Nanobody design against the reductase subunit of a Streptomyces flavin-dependent monooxygenase

The surface covered by the nanobody had two parts. One was a largely hydrophobic patch, formed by a helix, nearby loops and the edges of strands. The other was a more polar area, where the target's N-terminal strand ran close to its acidic C-terminal tail. The target was the reductase subunit of a flavin-dependent monooxygenase from Streptomyces, or possibly one domain of it.

Target sequence: MIVRVTGTDVVIEGGDDLTRLHVATALAPDAATQVLCRARVGRLADDGTVLLDLEALRVRASEWDVPDGWGARWQAMIDFAGRKGWLSADGRSVQAHVEWEG

Starting nanobody sequence: QVQLQESGGGLVQAGGSLRLSCAASGSIIGRSTVGWYRQAPGKQRELVAAIIYPGRIKYANSVKGRFTISRDNAANTVYLQMNSLKPEDTAVYYCNVEVLLLGPETENYWGQGTQVTVSS

This is the structural model for those sequences.
Amino acid sequence: MIVRVTGTDVVIEGGDDLTRLHVATALAPDAATQVLCRARVGRLADDGTVLLDLEALRVRASEWDVPDGWGARWQAMIDFAGRKGWLSADGRSVQAHVEWEG
Amino acid sequence: QVQLQESGGGLVQAGGSLRLSCAASGSIIGRSTVGWYRQAPGKQRELVAAIIYPGRIKYANSVKGRFTISRDNAANTVYLQMNSLKPEDTAVYYCNVEVLLLGPETENYWGQGTQVTVSS
Repeated sequence: MIVRVTGTDVVIEGGDDLTRLHVATALAPDAATQVLCRARVGRLADDGTVLLDLEALRVRASEWDVPDGWGARWQAMIDFAGRKGWLSADGRSVQAHVEWEG
Repeated sequence: QVQLQESGGGLVQAGGSLRLSCAASGSIIGRSTVGWYRQAPGKQRELVAAIIYPGRIKYANSVKGRFTISRDNAANTVYLQMNSLKPEDTAVYYCNVEVLLLGPETENYWGQGTQVTVSS
């Protein structure tokens, strides 16, 4: 899935594709941080990566009807990220890459 | 692991055209952000054109209307059609493939570069 940060909101693109997860934005870092924080979706880390709240993403990605088995694939994505060491210590957040489009 | 092979560079007169090709050794072009960068002597490498996954196209302002990026996913190849070439376009042109999966880092692959020289 792609977490698109617009000037005013966070939009999920490709929510059915759980083989990928990154943030995409045309905003500058400070502006993108403000939108992510206001939406309670995540925050930029000092190293330029993003830390995303998994429950916030799950709710937004499943806001409408999802294919059967999506929930199992969602958990499989989290389990994979955990094995890679990309989860926060409490397991509530995941590290991702930011694609800067600006 | 993934190898990129650029071709199509050379010497051309101002106002001329060239088509660059970048062939990838793996079936990744349709699943990646792909782009062309250039570096002139004494300058930093700069973006020329990209197809940002899944399909958004971006051009540098200096090449808009003159250059066209495209891809053929079946051929696993990225193209740069360069028209109305100027001496300022003289540089080494590099192909880039960025694989965006899970995690905080991306896998980036670069070609060796192809020289484009535009004579006045």

Residues are numbered sequentially along each chain, without an antibody numbering scheme. All structures and effects came from computation, and none was tested by experiment.

In the starting model, the binder's CDR3 lay across the hydrophobic patch, with L102 among target L21, M77, F80 and W86 and the flanking backbone hydrogen-bonded to target R20, L21 and H97. CDR1 reached target R20 and E99, while CDR2 covered target I2 and the tail residues E101 and G102. Each round applied substitutions to the working design, the best binder so far, and was judged against it.

Round 1. K58Y was predicted to impair binding severely. In CDR2, the lysine had hydrogen-bonded to the backbone of target E101 and G102, and with tyrosine no reliable complex emerged. A flexible, positively charged side chain probably suited the acidic chain end better than a rigid, neutral ring.

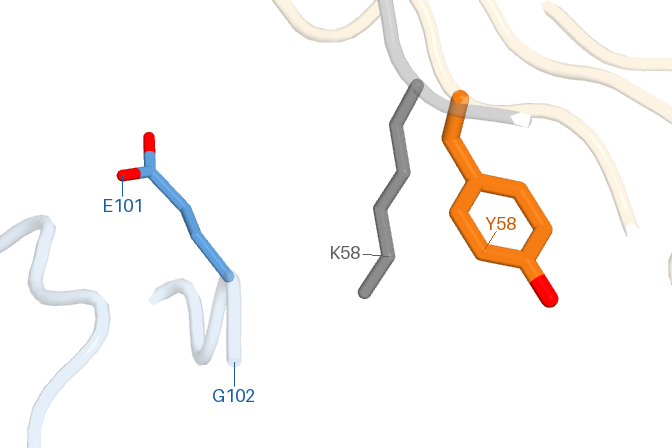
K58Y beside target E101 and G102, with the old side chain in gray, the new one in orange and the target's residues in blue. Throughout, dashed lines are the polar contacts of just the one model drawn; a bond that most other predictions lack is treated as absent in the text.

Round 2. L100E/L101D/L102V/G103P underperformed by a wide margin in silico. This CDR3 stretch had supplied three backbone hydrogen bonds and much of the hydrophobic contact, and the variant could not be placed with confidence. Two new acids near target E99, a shorter side chain at 102 and a proline with no amide hydrogen were all plausible causes.

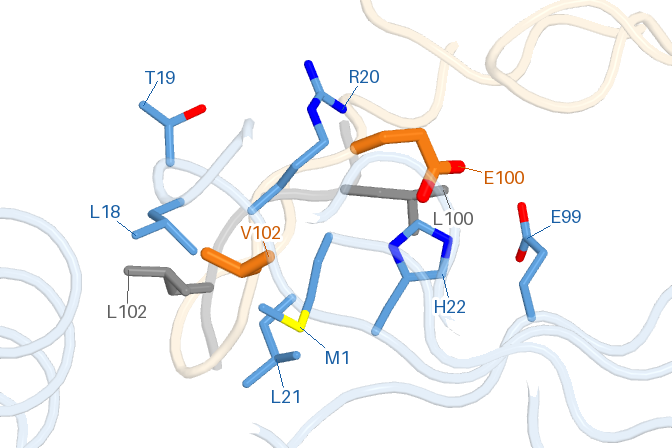
L102V and L100E near target T19, R20, L21, H22 and E99, with the variant laid onto the earlier design's pose.

Round 3. For R31K/T33S/L102V/G103F, the predicted effect was strongly negative. In CDR1, the backbone of R31 had bonded to target R20, and T33 to target E99. Those two substitutions were conservative, so the lack of a dependable pose may have owed more to shortening L102 or crowding position 103, although none was tested alone.

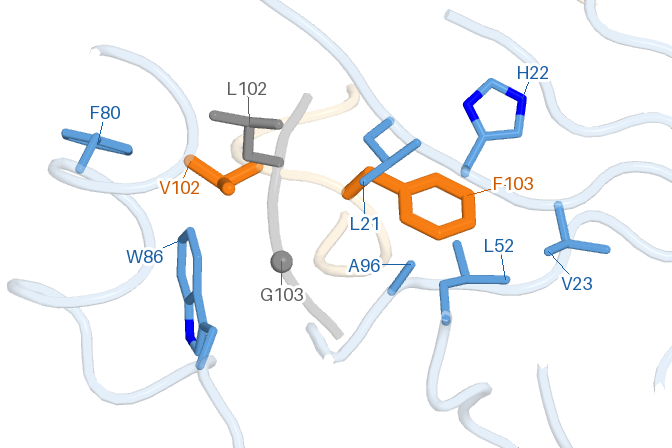
G103F and L102V near target L21, F80, W86 and A96, with the variant laid onto the earlier design's pose.

Round 4. L100Y fell far short of the working design in silico. The leucine had rested against target H22, H97 and E99, with its backbone bonded to target R20. The tyrosine variant had no trustworthy pose, so contacts could not show why the ring was so costly in this setting.

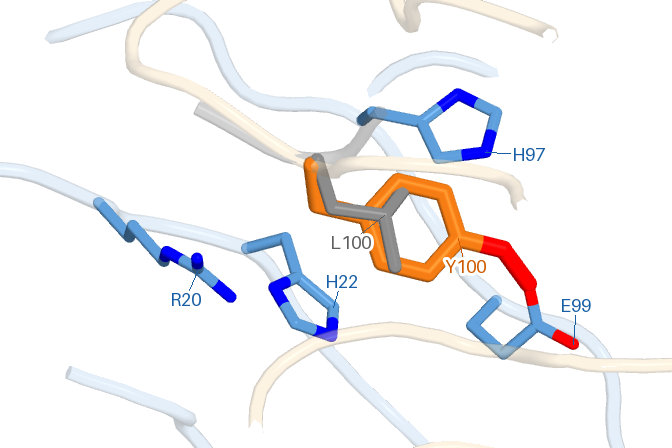
L100Y with target R20, H22, H97 and E99.

Round 5. Y53Q was predicted to weaken binding greatly. The CDR2 tyrosine had lain against target I2 and R20, and the modelled complex became uncertain without it. Glutamine can form hydrogen bonds, but it presumably could not replace the broad, flat face that a ring offers to isoleucine and arginine.

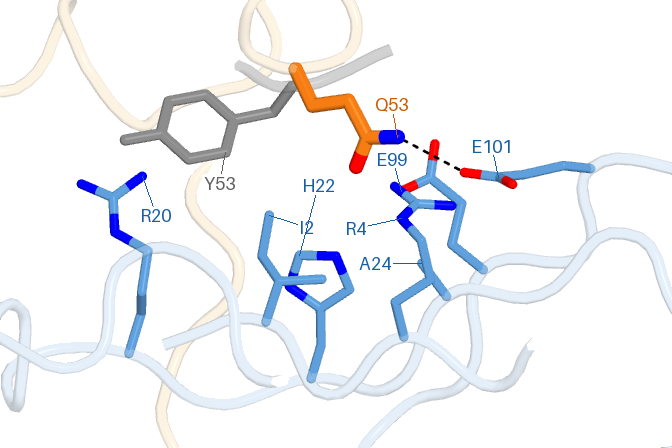
Y53Q with target residues including I2, R4, R20 and H22.

Round 6. L102V/G103M had a large negative predicted effect. Binder L102 had sat in the hydrophobic patch and G103 had paired its backbone with target H97, but the variant found no convincing placement. Valine may have been too short, methionine too long, or both. L102V had never appeared alone, so its own share remained unknown.

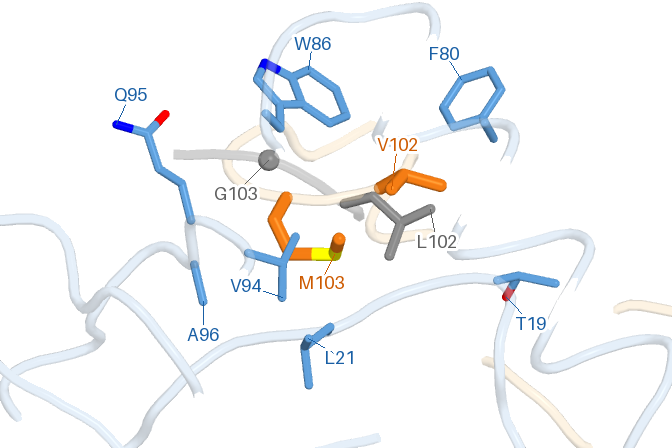
L102V and G103M with target L21, F80, W86, V94, Q95 and A96.

Round 7. P54V/E98Y/L100R/L102K underperformed heavily in silico. It replaced the proline touching target I2, removed an acid near target E99 and exchanged two interface leucines for positive charges. No reliable pose resulted. Lysine in the hydrophobic patch was a likely liability, since burying a charge is costly, but the four effects could not be separated.

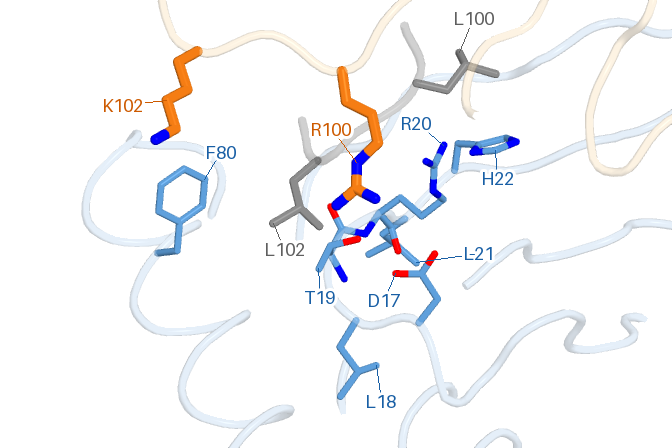
L102K and L100R near target T19, R20, L21, H22 and F80, with the variant laid onto the earlier design's pose.

Round 8. I52F/L102F was predicted to improve binding greatly and became the working design. In CDR2, F52 lay against target E101, as the isoleucine had. F102 kept contact with target L21, M77, F80 and W86 and reached A81 on the helix, while no longer engaging T19 and R20 in this model. The ring probably filled the aromatic-lined patch more fully, though the gain belonged to the pair of substitutions.

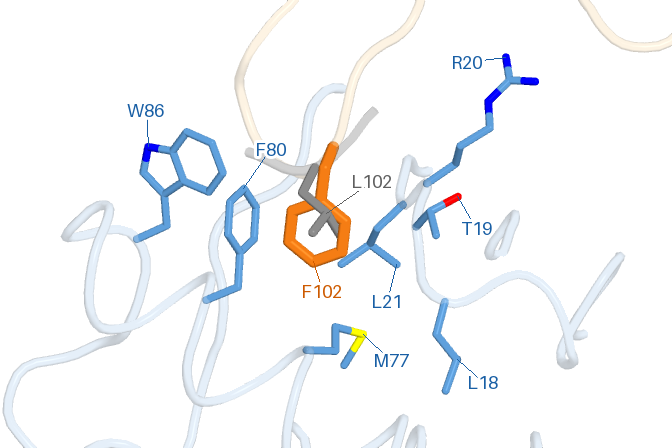
L102F with target T19, R20, L21, M77, F80 and W86.

Round 9. F52R had a strongly negative predicted effect. Phenylalanine had leaned against target E101, and although arginine might seem a natural partner for a glutamate, the variant yielded no credible complex. Both isoleucine and phenylalanine had been accommodated here, suggesting that nonpolar contact mattered more than an opposite charge.

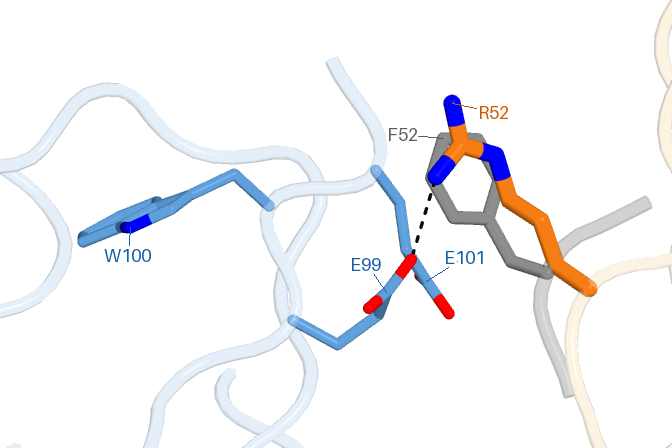
F52R with target E99, W100 and E101.

Round 10. G103A outperformed the working design in silico and was carried forward. Alanine kept the backbone hydrogen bond to target H97, added another to target L21 and touched target W86. A methyl group probably filled a small space and steadied the loop, where the larger residues in earlier combinations may not have fitted.

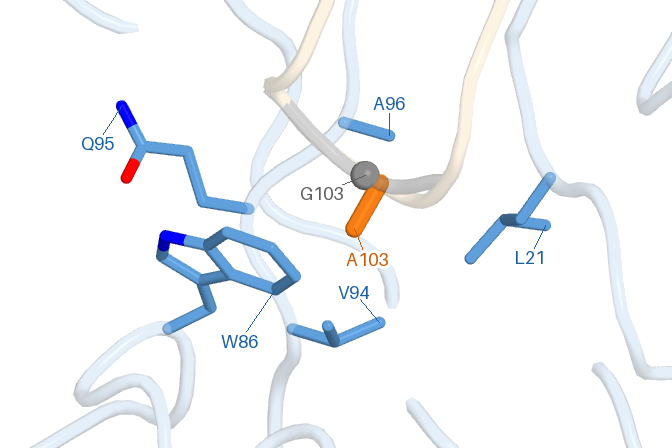
G103A with target L21, W86, V94, Q95 and A96.

Round 11. With P54W, predicted binding dropped steeply. The CDR2 proline had touched only target I2, yet the tryptophan variant could not be positioned reliably. The large ring might have crowded the site, or the loop might have depended on proline's restricted backbone.

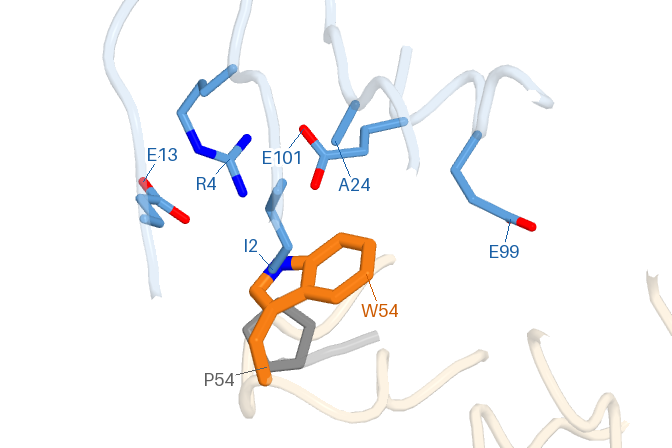
P54W with target residues including I2, R4, E13 and E101.

Round 12. P54I likewise underperformed badly in silico. Isoleucine is much smaller than tryptophan and chemically suited to target I2, but the pose was again uncertain. Together with the valine-containing variant of round 7, this suggested that proline mattered more for loop shape than for its single contact.

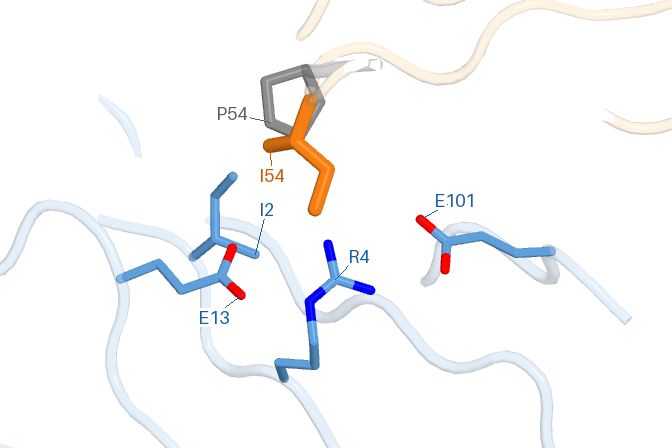
P54I near target I2, R4, E13 and E101, with the variant laid onto the earlier design's pose.

Round 13. Y53L was predicted to impair binding sharply. In the working design, tyrosine contacted target I2 and R20 and hydrogen-bonded to the latter, whereas leucine only grazed these and their neighbours. Binder R31 also lost its bond to target R20, and binder P54 its contact with target I2. With neither glutamine nor leucine standing in for it, the aromatic ring appeared to help seat both CDR1 and CDR2.

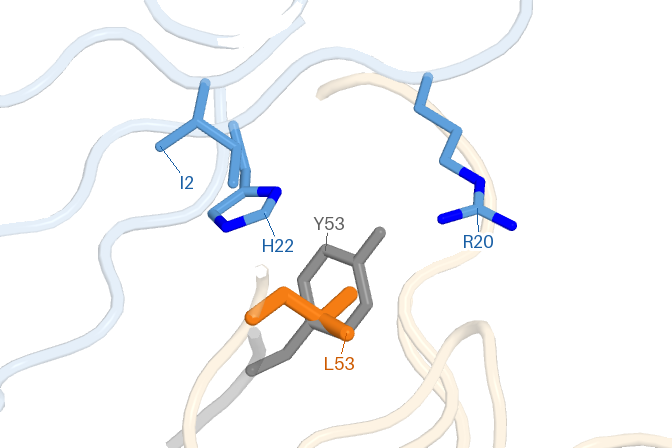
Y53L with target I2, R20 and H22.

Round 14. The predicted effect of V99L/L100W was large and negative. Binder L100 had by now touched only target H22 and E99. Tryptophan added contact with target H97 and V98, a hydrogen bond to E99 and a backbone bond to R20. Binder L99 merely brushed target R20, where valine had made no steady contact, and binder P54 and R56 lost their packing against the target. The contacts did not readily explain so large a drop.

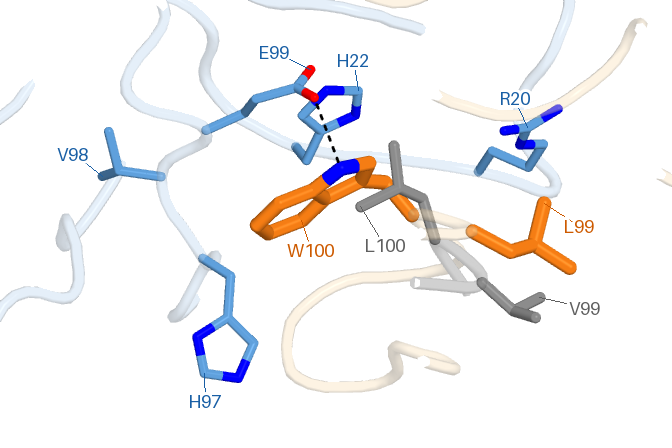
L100W and V99L with target R20, H22, H97, V98 and E99.

Round 15. E98R/L100W/P104L/T106V had a positive predicted effect and became the working design. Binder W100 made the same contacts as in round 14, which cast suspicion on V99L for that result. Binder R98 had no steady partner, but its introduction removed a like charge near target E99. L104 kept proline's contacts with target W86 and Q95, added A96 and H97, and formed a backbone hydrogen bond to H97. V106 touched target H97, as threonine had. Elsewhere, binder T33 and F52 settled against target E99, while binder P54 left target I2. This round alone could not divide the credit.

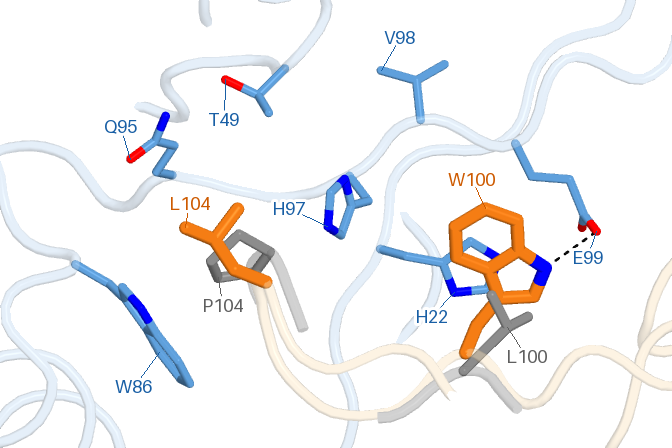
L100W and P104L with target H22, W86, Q95, H97, V98 and E99.

Round 16. V99L/W100P/A103P/L104P underperformed markedly in silico. Binder P100 lost tryptophan's contacts with target V98 and E99. P103 touched target L21, V94, Q95 and A96 but lacked both of alanine's backbone hydrogen bonds, and P104 retained only target W86. L99 remained marginal. A new salt bridge from binder R98 to target E99 did not compensate, probably because the prolines had disrupted the loop's backbone pairing.

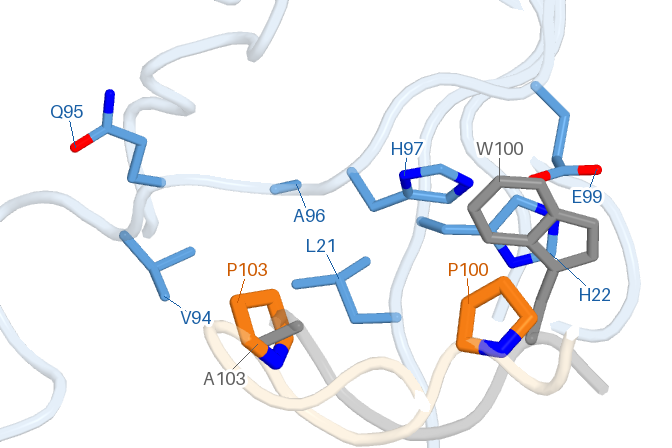
W100P and A103P with target L21, H22, V94, Q95, A96, H97 and E99.

Round 17. W100Y/L104P was predicted to impair binding. Tyrosine retained most of tryptophan's contacts but lost target V98 and the hydrogen bond to target E99. Proline kept target W86 and Q95 while losing A96 and H97. Unlike in round 4, tyrosine at 100 was compatible with a defined pose, so its effect seemed to depend on the rest of the binder.

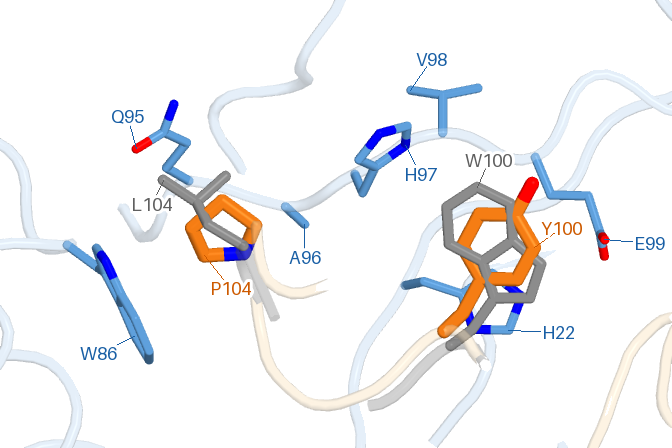
W100Y and L104P with target H22, W86, Q95, A96, H97, V98 and E99.

Round 18. L104P on its own also had a negative predicted effect. The backbone bond to target H97 survived, but of leucine's packing partners, target W86, Q95, A96 and H97, only W86 remained. This reversion isolated a contribution from L104, probably through its longer reach. It also meant that the loss in round 17 could not be assigned to tyrosine with any confidence.

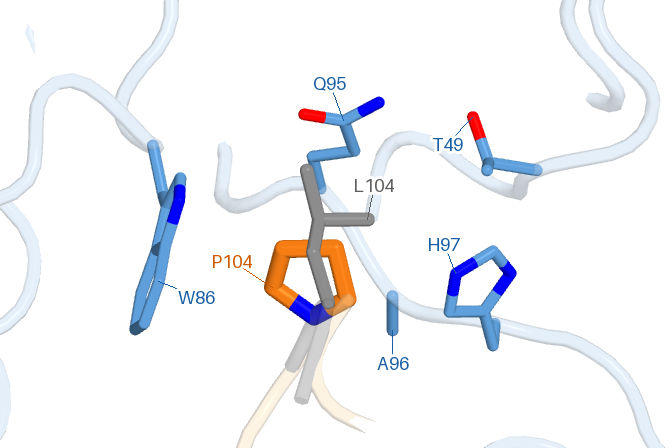
L104P with target T49, W86, Q95, A96 and H97.

Round 19. F52I/W100Y/A103M/L104P was predicted to reduce binding drastically. It replaced the binder residues covering target E99 and E101, H22 and H97, and W86, and left no dependable pose. Since W100Y/L104P had been less damaging, the further loss pointed to F52I, A103M or both. Crowding by methionine would agree with round 6.

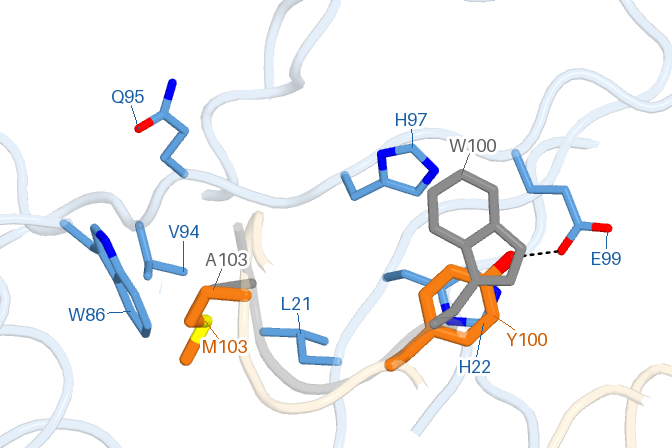
A103M and W100Y with target L21, H22, W86, V94, Q95, H97 and E99.

The best design overall was the one from round 15, carrying I52F/E98R/L100W/L102F/G103A/P104L/T106V. It far outperformed the starting nanobody in silico, and its interface was modelled with confidence.

Final nanobody sequence: QVQLQESGGGLVQAGGSLRLSCAASGSIIGRSTVGWYRQAPGKQRELVAAIFYPGRIKYANSVKGRFTISRDNAANTVYLQMNSLKPEDTAVYYCNVRVWLFALEVENYWGQGTQVTVSS

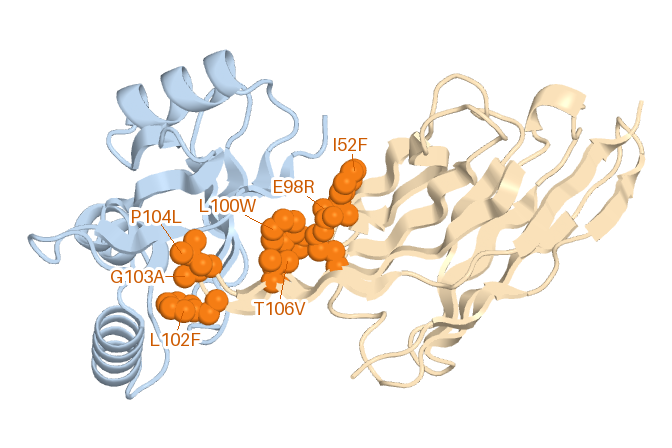
The whole final complex, with the target in pale blue, the binder in pale orange and the side chains that differ from the start as orange spheres.

For this target, the predictions favored a CDR3 that combined backbone pairing with well-sized hydrophobic side chains. The best design placed phenylalanine at 102 among target L21, M77, F80, A81 and W86, and tryptophan at 100 across target H22, H97, V98 and E99, though neither was tested alone. The clearest single gains came from a small alanine at 103, bonded to the backbone of target L21 and H97, and from leucine at 104, spanning target W86 and Q95 to H97.

On the polar side, the predictions favored a nonpolar residue at binder position 52 against target E99 and E101, tyrosine at 53 against target I2, proline at 54, and lysine at 58 reaching the target's chain end. They disfavored arginine at 52 and every tested replacement at 53, 54 and 58. Combinations that included leucine at 99, a charge at 100, valine or lysine at 102, or proline or a bulky residue at 103 also did poorly in silico, so these are best avoided, although their individual costs remained unresolved.